Mutating a Minibinder Against a Bacterial DinB Family Protein

The starting design is a 93-residue helical minibinder that lays its second helix against a bacterial DinB family protein. Every structure and every statement about binding here comes from computational prediction, not measurement.

Target sequence: MIRESLKELYTRDLEKVEKEINAFENESELWDLSGNITNTPGNLVMHIAGNLLHFFGAVLGQTGYVREREIEFNGRLRKDELLAEIARTKKDVLDTLDRLSDEDLQADYPLEVFGKKMKTGFFLINLHGHLNYHLGQINYCRRILSA

Starting binder: SPLNRPLTPEEAEEIFAAAKAVYLEFVETFGYGDPDYFAMFDLYGELEYYLSPEGMKQSALSKHDKPMTLEEALKTLAKMRELLARKKAEAAQ

This is the structural model for those sequences.
């Protein structure tokens, strides 16, 4: 039950990220700062991908992914490359979820990087919140820039 | 600038410990449901990635990451402290 819900919601919301990338009229706006924000929409997309490829793929899925935070926040990609990164992320999240048992989801997440033990299932729900937090930022930034 | 340099191991340990204390106080006081939680989560995650023993193992494998400077670490920690202070001031009203 929980695994199938995570699969549905992560698929739905990573597809929303794809729609947001495609909705930018000018590709340069993906890399534009406005107001008091500190991260471009494009860098937020790269951050979403790096976060999920790490915490799903590398940690739980043993994919060998090596996170590169410098690239997430200071790199630049073409629109087609951003879309490819999100497609990779969707596949990795879904493949990882297919490998997890109910017992795995009830076990502690392998890392205590956030100062407190969390059940894996709870942490993955928490990361879905993180995805949507940045998705909202991307959406509003796009709407402000197009105004 | 004397701060535009890599951190010593002692500086990394001290700054990461301070960042962890700020993060844990935020979570204890305001919870995971606070509208600013993910802003704090990402700031802490940056310092964890570059300065924690586990994070340093992961970042050392990166082809493109460069060492965090002391200046960058202090700025990020200051942002965490400012966010916590702002939240506490708002709650006091």
């Amino acid at each position: 039950m929980i695994r199938e819900s995570l699969k549905e919601l992560y698929t739905r919301d990573l597809e929303k990220v794809e729609k947001e990338i495609n909705a930018f009229e000018n590709e340069s706006e993906l890399w534009d700062l406005s107001g008091n924000i500190t991260n471009t929409p494009g860098n937020l997309v790269m951050h979403i991908a790096g976060n999920l490829l790490h915490f799903f793929g590398a940690v739980l899925g043993q994919t060998g992914y090596v996170r590169e935070r410098e690239i997430e926040f200071n790199g630049r990609l073409r629109k087609d490359e951003l879309l490819a990164e999100i497609a990779r992320t969707k596949k990795d999240v879904l493949d990882t979820l297919d490998r997890l048992s109910d017992e795995d989801l009830q076990a502690d997440y392998p890392l205590e990087v956030f100062g407190k033990k969390m059940k894996t299932g709870f942490f993955l729900i928490n990361l879905h919140g993180h995805l949507n937090y940045h998705l909202g930022q991307i959406n509003y930034c796009r709407r402000i820039l197009s105004a | 600038s004397p701060l535009n340099r890599p951190l010593t191991p002692e500086e990394a340990e001290e700054i990461f410990a301070a960042a962890k204390a700020v993060y844990l106080e935020f979570v204890e006081t305001f919870g995971y449901g606070d509208p600013d939680y993910f802003a704090m989560f990402d700031l802490y995650g940056e310092l964890e990635y570059y300065l924690s023993p586990e994070g340093m193992k992961q970042s050392a494998l990166s082809k493109h990451d460069k060492p965090m400077t002391l200046e960058e670490a202090l700025k990020t920690l200051a942002k965490m402290r400012e966010l916590l202070a702002r939240k506490k001031a708002e709650a006091a009203q």

On that helix, binder F38 rests against target N126, G129, H130 and Y133, while D42 hydrogen bonds to target H47, H130 and H134. Binder Y23, F41 and Y44 gather around target F114. Binder Y49 and the loop from S62 to K66 meet the target stretch from R67 to I71. Each candidate mutates the binder and is compared with the parent sequence, the best design so far.

The first candidate changes E to R at position 48 and Y to R at position 49. The modelled interaction gets much weaker. In the parent, Y49 lies along target R67 and R69, and E48 grazes target V113. The mutant cannot be placed reliably, so repulsion between arginines is only a possible explanation. The parent stays.

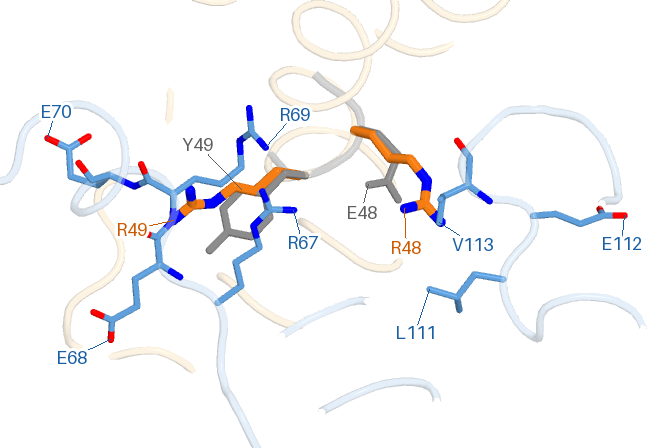
E to R at 48 and Y to R at 49, overlaid on the parent's pose near target R67, R69 and V113, with old side chains gray, new ones orange and target residues blue. Dashes in these pictures mark polar contacts in a single prediction; the text counts only contacts that most of the models share.

Changing I to V at position 15 and S to A at position 62 is expected to enhance affinity. Neither residue at 15 makes steady target contact, and A62 touches target E68 as the serine did. Binder D42 and Y49 gain hydrogen bonds to target R69, which may explain the gain, though neither mutation can be credited alone. This candidate becomes the parent.

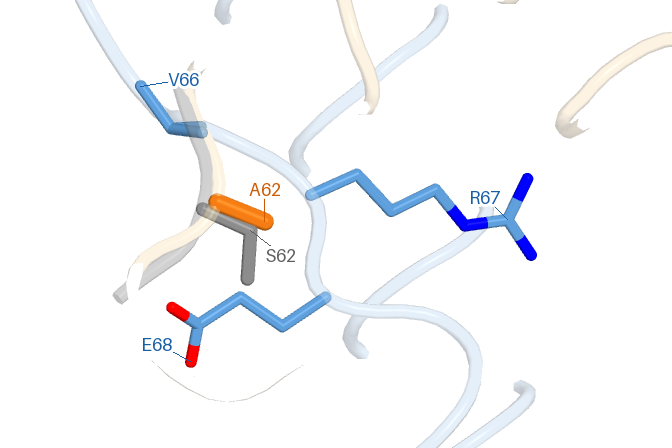
S to A at 62, beside target V66, R67 and E68.

With Y to N at position 49, the design is less likely to bind, by the model. Asparagine still touches target R67 and R69 and bonds to the R67 backbone, but loses the bond to the R69 backbone. Tyrosine's reach and broad ring probably suit these long side chains better, and Y49 is kept.

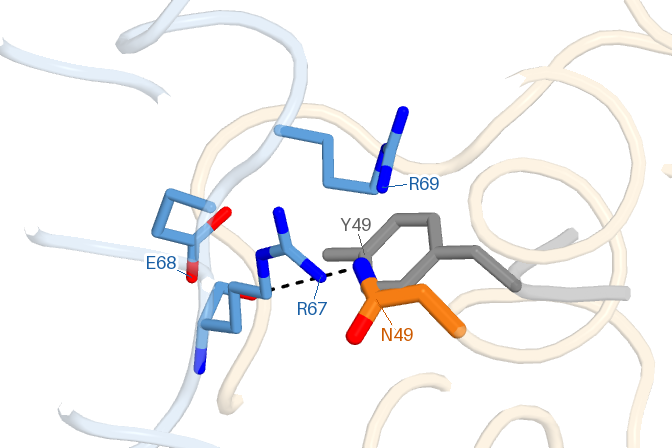
Y to N at 49, with target R67, E68 and R69.

Mutating H to R at position 64 leaves predicted affinity about the same. Arginine keeps the contacts with target E68 and I71 and trades a side-chain hydrogen bond to E68 for a salt bridge. Exposed charge pairs often add little, because water competes for both partners. The parent is unchanged.

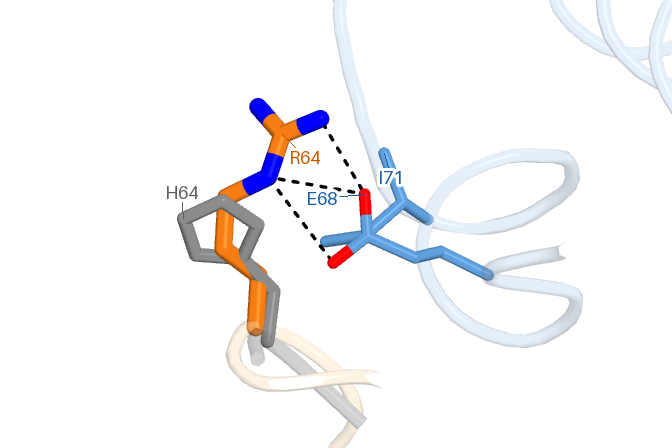
H to R at 64, near target E68 and I71.

The next candidate combines Y to K at position 37 with E to D at position 54, and the modelled interaction weakens sharply. Lysine preserves the hydrogen bond to target N126, and either acid only brushes target L111. Binder F38, H64 and K66 each lose some contact, but the mutated sites do not explain so large a drop. Both mutations are discarded.

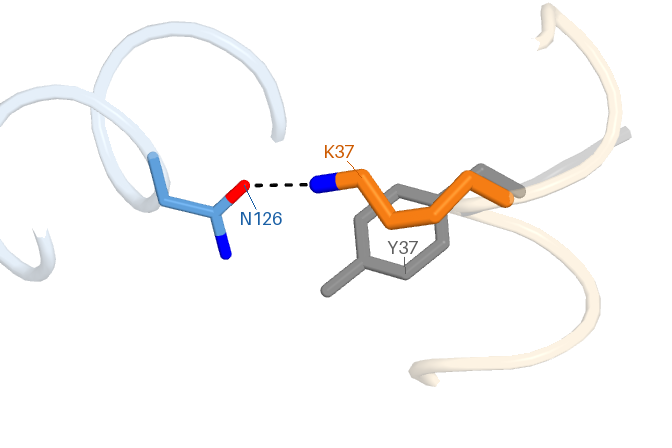
Y to K at 37, beside target N126.

Replacing D with S at position 65 makes the modelled interaction stronger. The aspartate bonds to the backbone of target R69 and E70, but holds its negative charge close to that of E70. Serine hydrogen bonds to target E68 instead. Relief of repulsion is the likely benefit, and S65 joins the parent sequence.

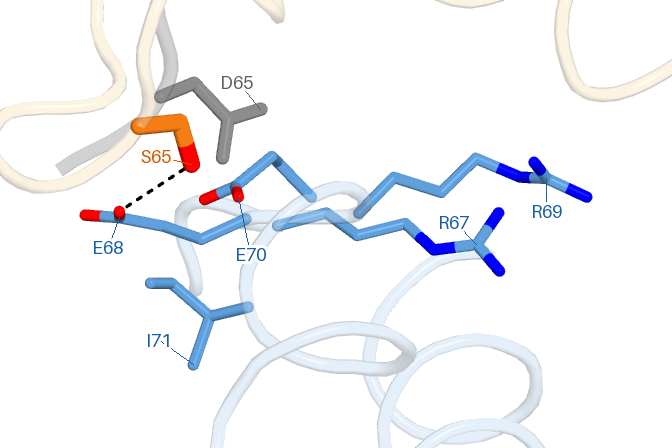
D to S at 65, along target R67 to I71.

Together, Y to E at position 32 and L to Y at position 61 are expected to reduce affinity. E32 forms a salt bridge with target K116 in place of a hydrogen bond, but gives up the ring's contacts with target M118 and F122. Y61 loses leucine's contact with target V66, and the binder shifts. The charge pair apparently cannot repay the lost nonpolar contact, so the parent stands.

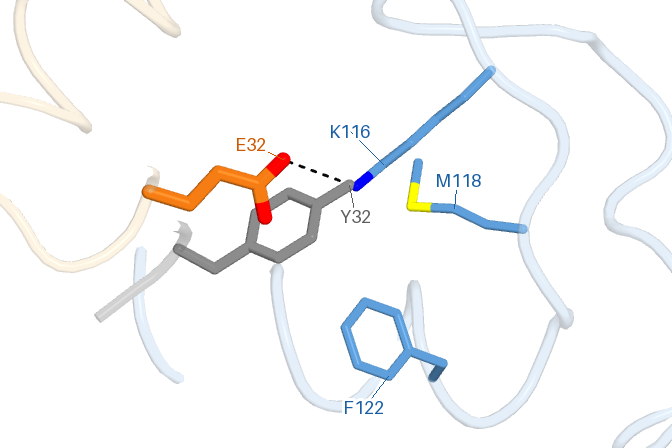
Y to E at 32, with target K116, M118 and F122.

A candidate with Y to D at position 49 and E to V at position 54 is far less likely to bind, by the model. Although opposite in charge to target R67 and R69, aspartate hardly reaches them and loses tyrosine's bonds to their backbone. V54 loses contact with target L111. The pair is dropped, again suggesting that reach matters at 49.

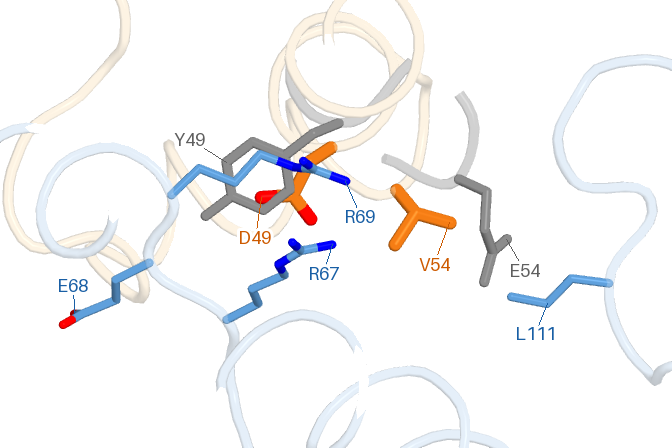
Y to D at 49 and E to V at 54, near target R67, R69 and L111.

Predicted affinity falls steeply with F to L at position 38 and E to D at position 46. Leucine retains target H130 and Y133 but loses N126 and G129, while D46 turns a contact with target R69 into a salt bridge. Poorer coverage of the target helix is a plausible cause, though untested alone. Neither mutation is kept.

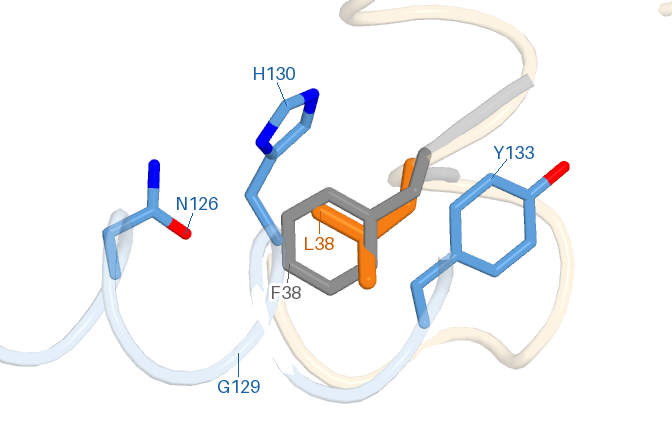
F to L at 38, facing target N126, G129, H130 and Y133.

Mutating D to Y at position 42 and Q to H at position 58 greatly weakens the modelled interaction. In the parent, Q58 touches target H54, and the compact carboxylate of D42 bonds to target H47, H130 and H134. A bulky tyrosine is unlikely to reproduce that network, but the model finds no trustworthy placement to check this against. The parent is retained.

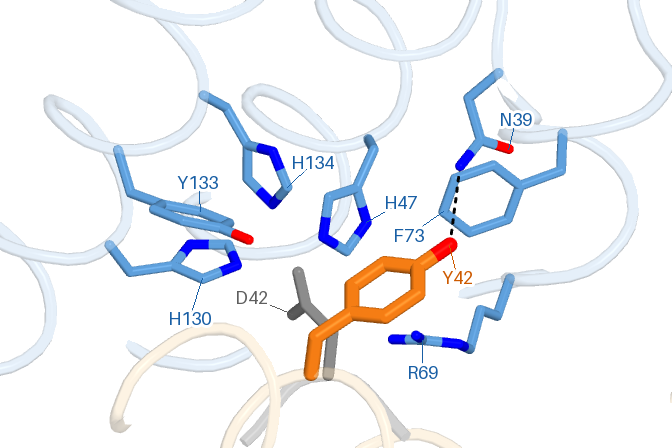
D to Y at 42, among target H47, H130 and H134.

With E to L at position 48 and H to N at position 64, expected affinity is essentially unchanged. Leucine adds target F114 to its contact with V113, while asparagine adds a hydrogen bond to target E68 and loses I71. Either both sites are tolerant or the effects cancel. The parent stays.

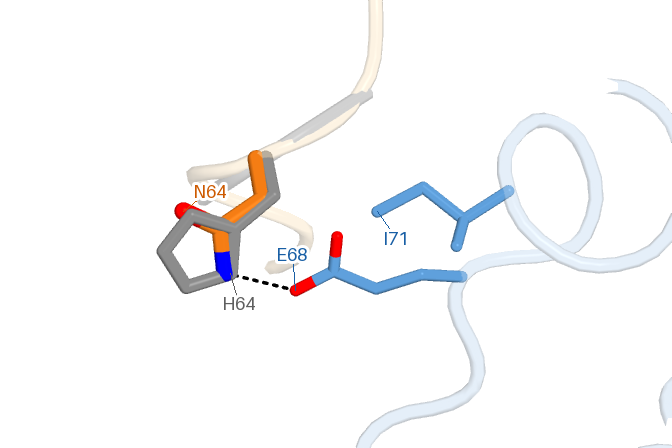
H to N at 64, near target E68 and I71.

Changing L to K at position 24 makes no clear difference to predicted binding. Leucine touches target G115, whereas lysine finds no steady partner, so this contact seems to contribute little. L24 remains.

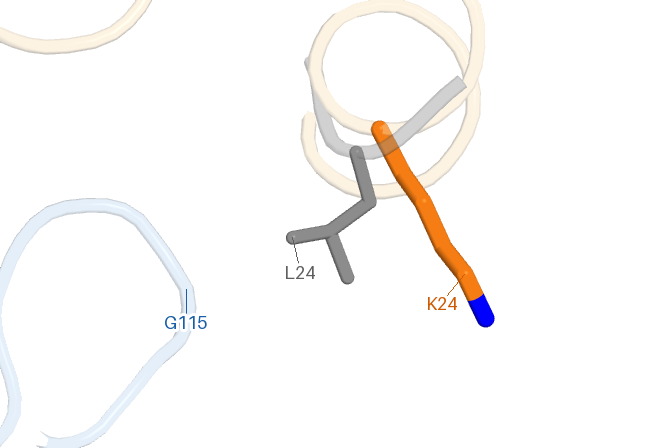
L to K at 24, near target G115.

The mutation A to G at position 62 is expected to reduce affinity. Glycine loses the contact with target E68, and binder E54 and L61 lose theirs with target L111 and V66. Its flexibility may loosen the loop, and it is not adopted.

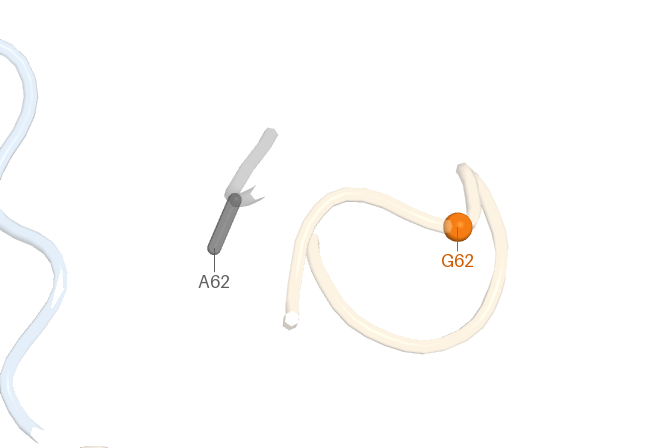
A to G at 62, with the parent overlaid on the new pose and no target residue near enough to draw.

Combining A to S at position 39 with F to D at position 41 makes binding much less likely, by the model. S39 gains a hydrogen bond to target Y133, but D41 keeps only target F114 and loses H130. Putting a charge where a ring sat between aromatic side chains is probably the greater cost. The parent is kept.

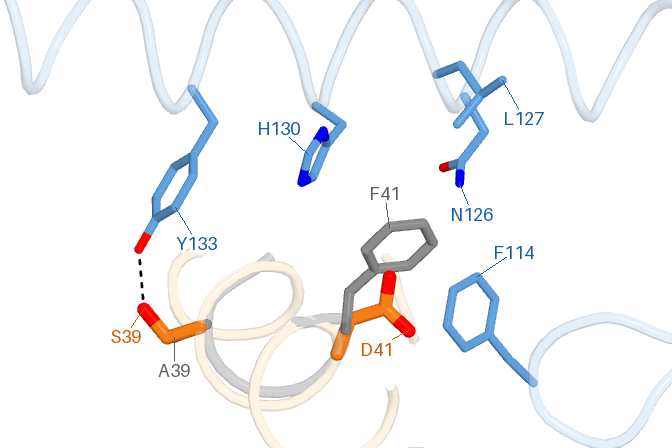
A to S at 39 and F to D at 41, with target F114, H130 and Y133.

The modelled interaction gets weaker with Y to L at position 23. Both side chains touch target F114, although the larger ring may cover it better. Farther away, binder S65 loses its bonds to target E68, so the cause is uncertain. Y23 stays.

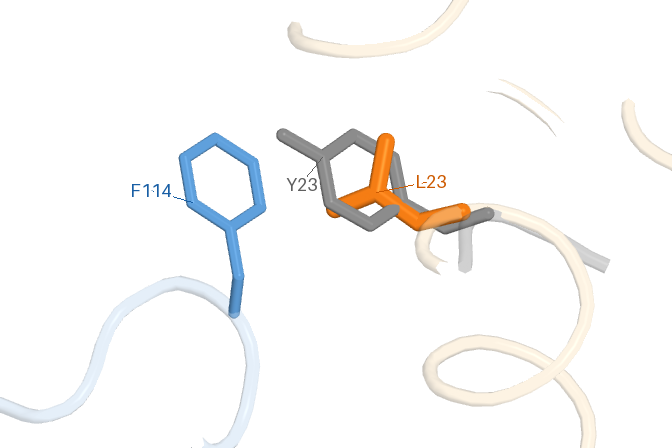
Y to L at 23, beside target F114.

Changing Y to I at position 44 and A to E at position 62 strengthens the modelled interaction. Isoleucine keeps the contact with target F114, while binder K20 now reaches F114 and F41 reaches target F123. E62 has no steady contact, so touching target E68 is apparently dispensable there. A better fit around F114 may explain the gain, but the mutations are not separated. Both enter the parent sequence.

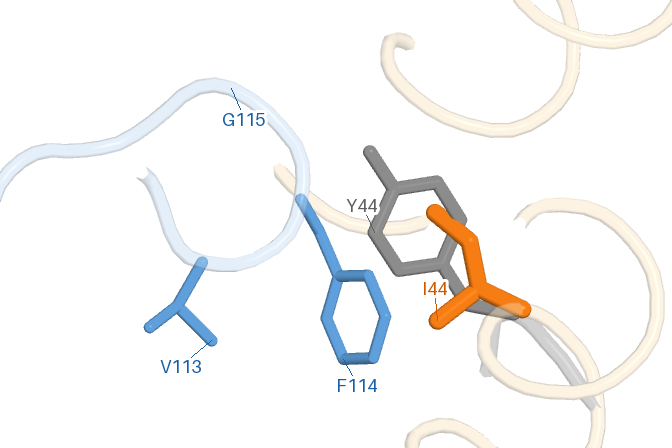
Y to I at 44, with target V113, F114 and G115.

The combination of F to W at position 38 and Y to L at position 49 is expected to reduce affinity greatly. Tryptophan touches the same target residues as phenylalanine. Leucine touches only target R67, giving up tyrosine's contacts with E68, R69 and E70 and its hydrogen bonds. That loss is the likelier cause, though crowding by W38 is possible. The parent stands.

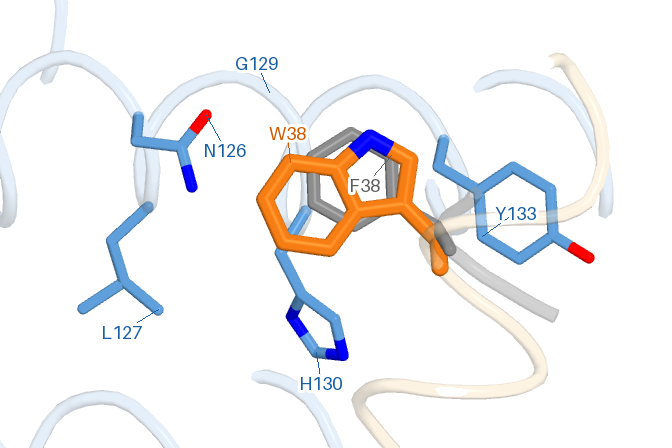
F to W at 38, facing target N126, G129, H130 and Y133.

The best design therefore carries V15, I44, E62 and S65. By the model, it is far more likely to bind than the starting design, and its interface is confidently predicted.

Final binder: SPLNRPLTPEEAEEVFAAAKAVYLEFVETFGYGDPDYFAMFDLIGELEYYLSPEGMKQSALEKHSKPMTLEEALKTLAKMRELLARKKAEAAQ

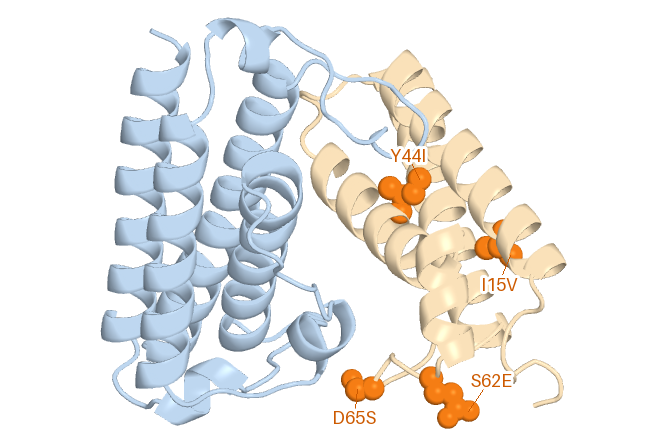
The final complex, with the target pale blue, the binder pale orange and side chains that differ from the start as orange spheres.

For this target, the predictions favor a small acid at binder position 42 facing the histidines, flanked by phenylalanines at 38 and 41, although these sites are tested only in paired mutations. They favor nonpolar cover for target F114, from Y23, F41 and I44, and a ring at 32 against target M118 and F122. Along target R67 to E70, they prefer tyrosine at 49, which offers both surface and hydrogen bonding, and a small neutral polar residue at 65. Binder positions 24 and 64 appear tolerant. The predictions argue against glycine at 62, an acid at 65 beside target E70, and giving up aromatic contacts in pursuit of charge pairs.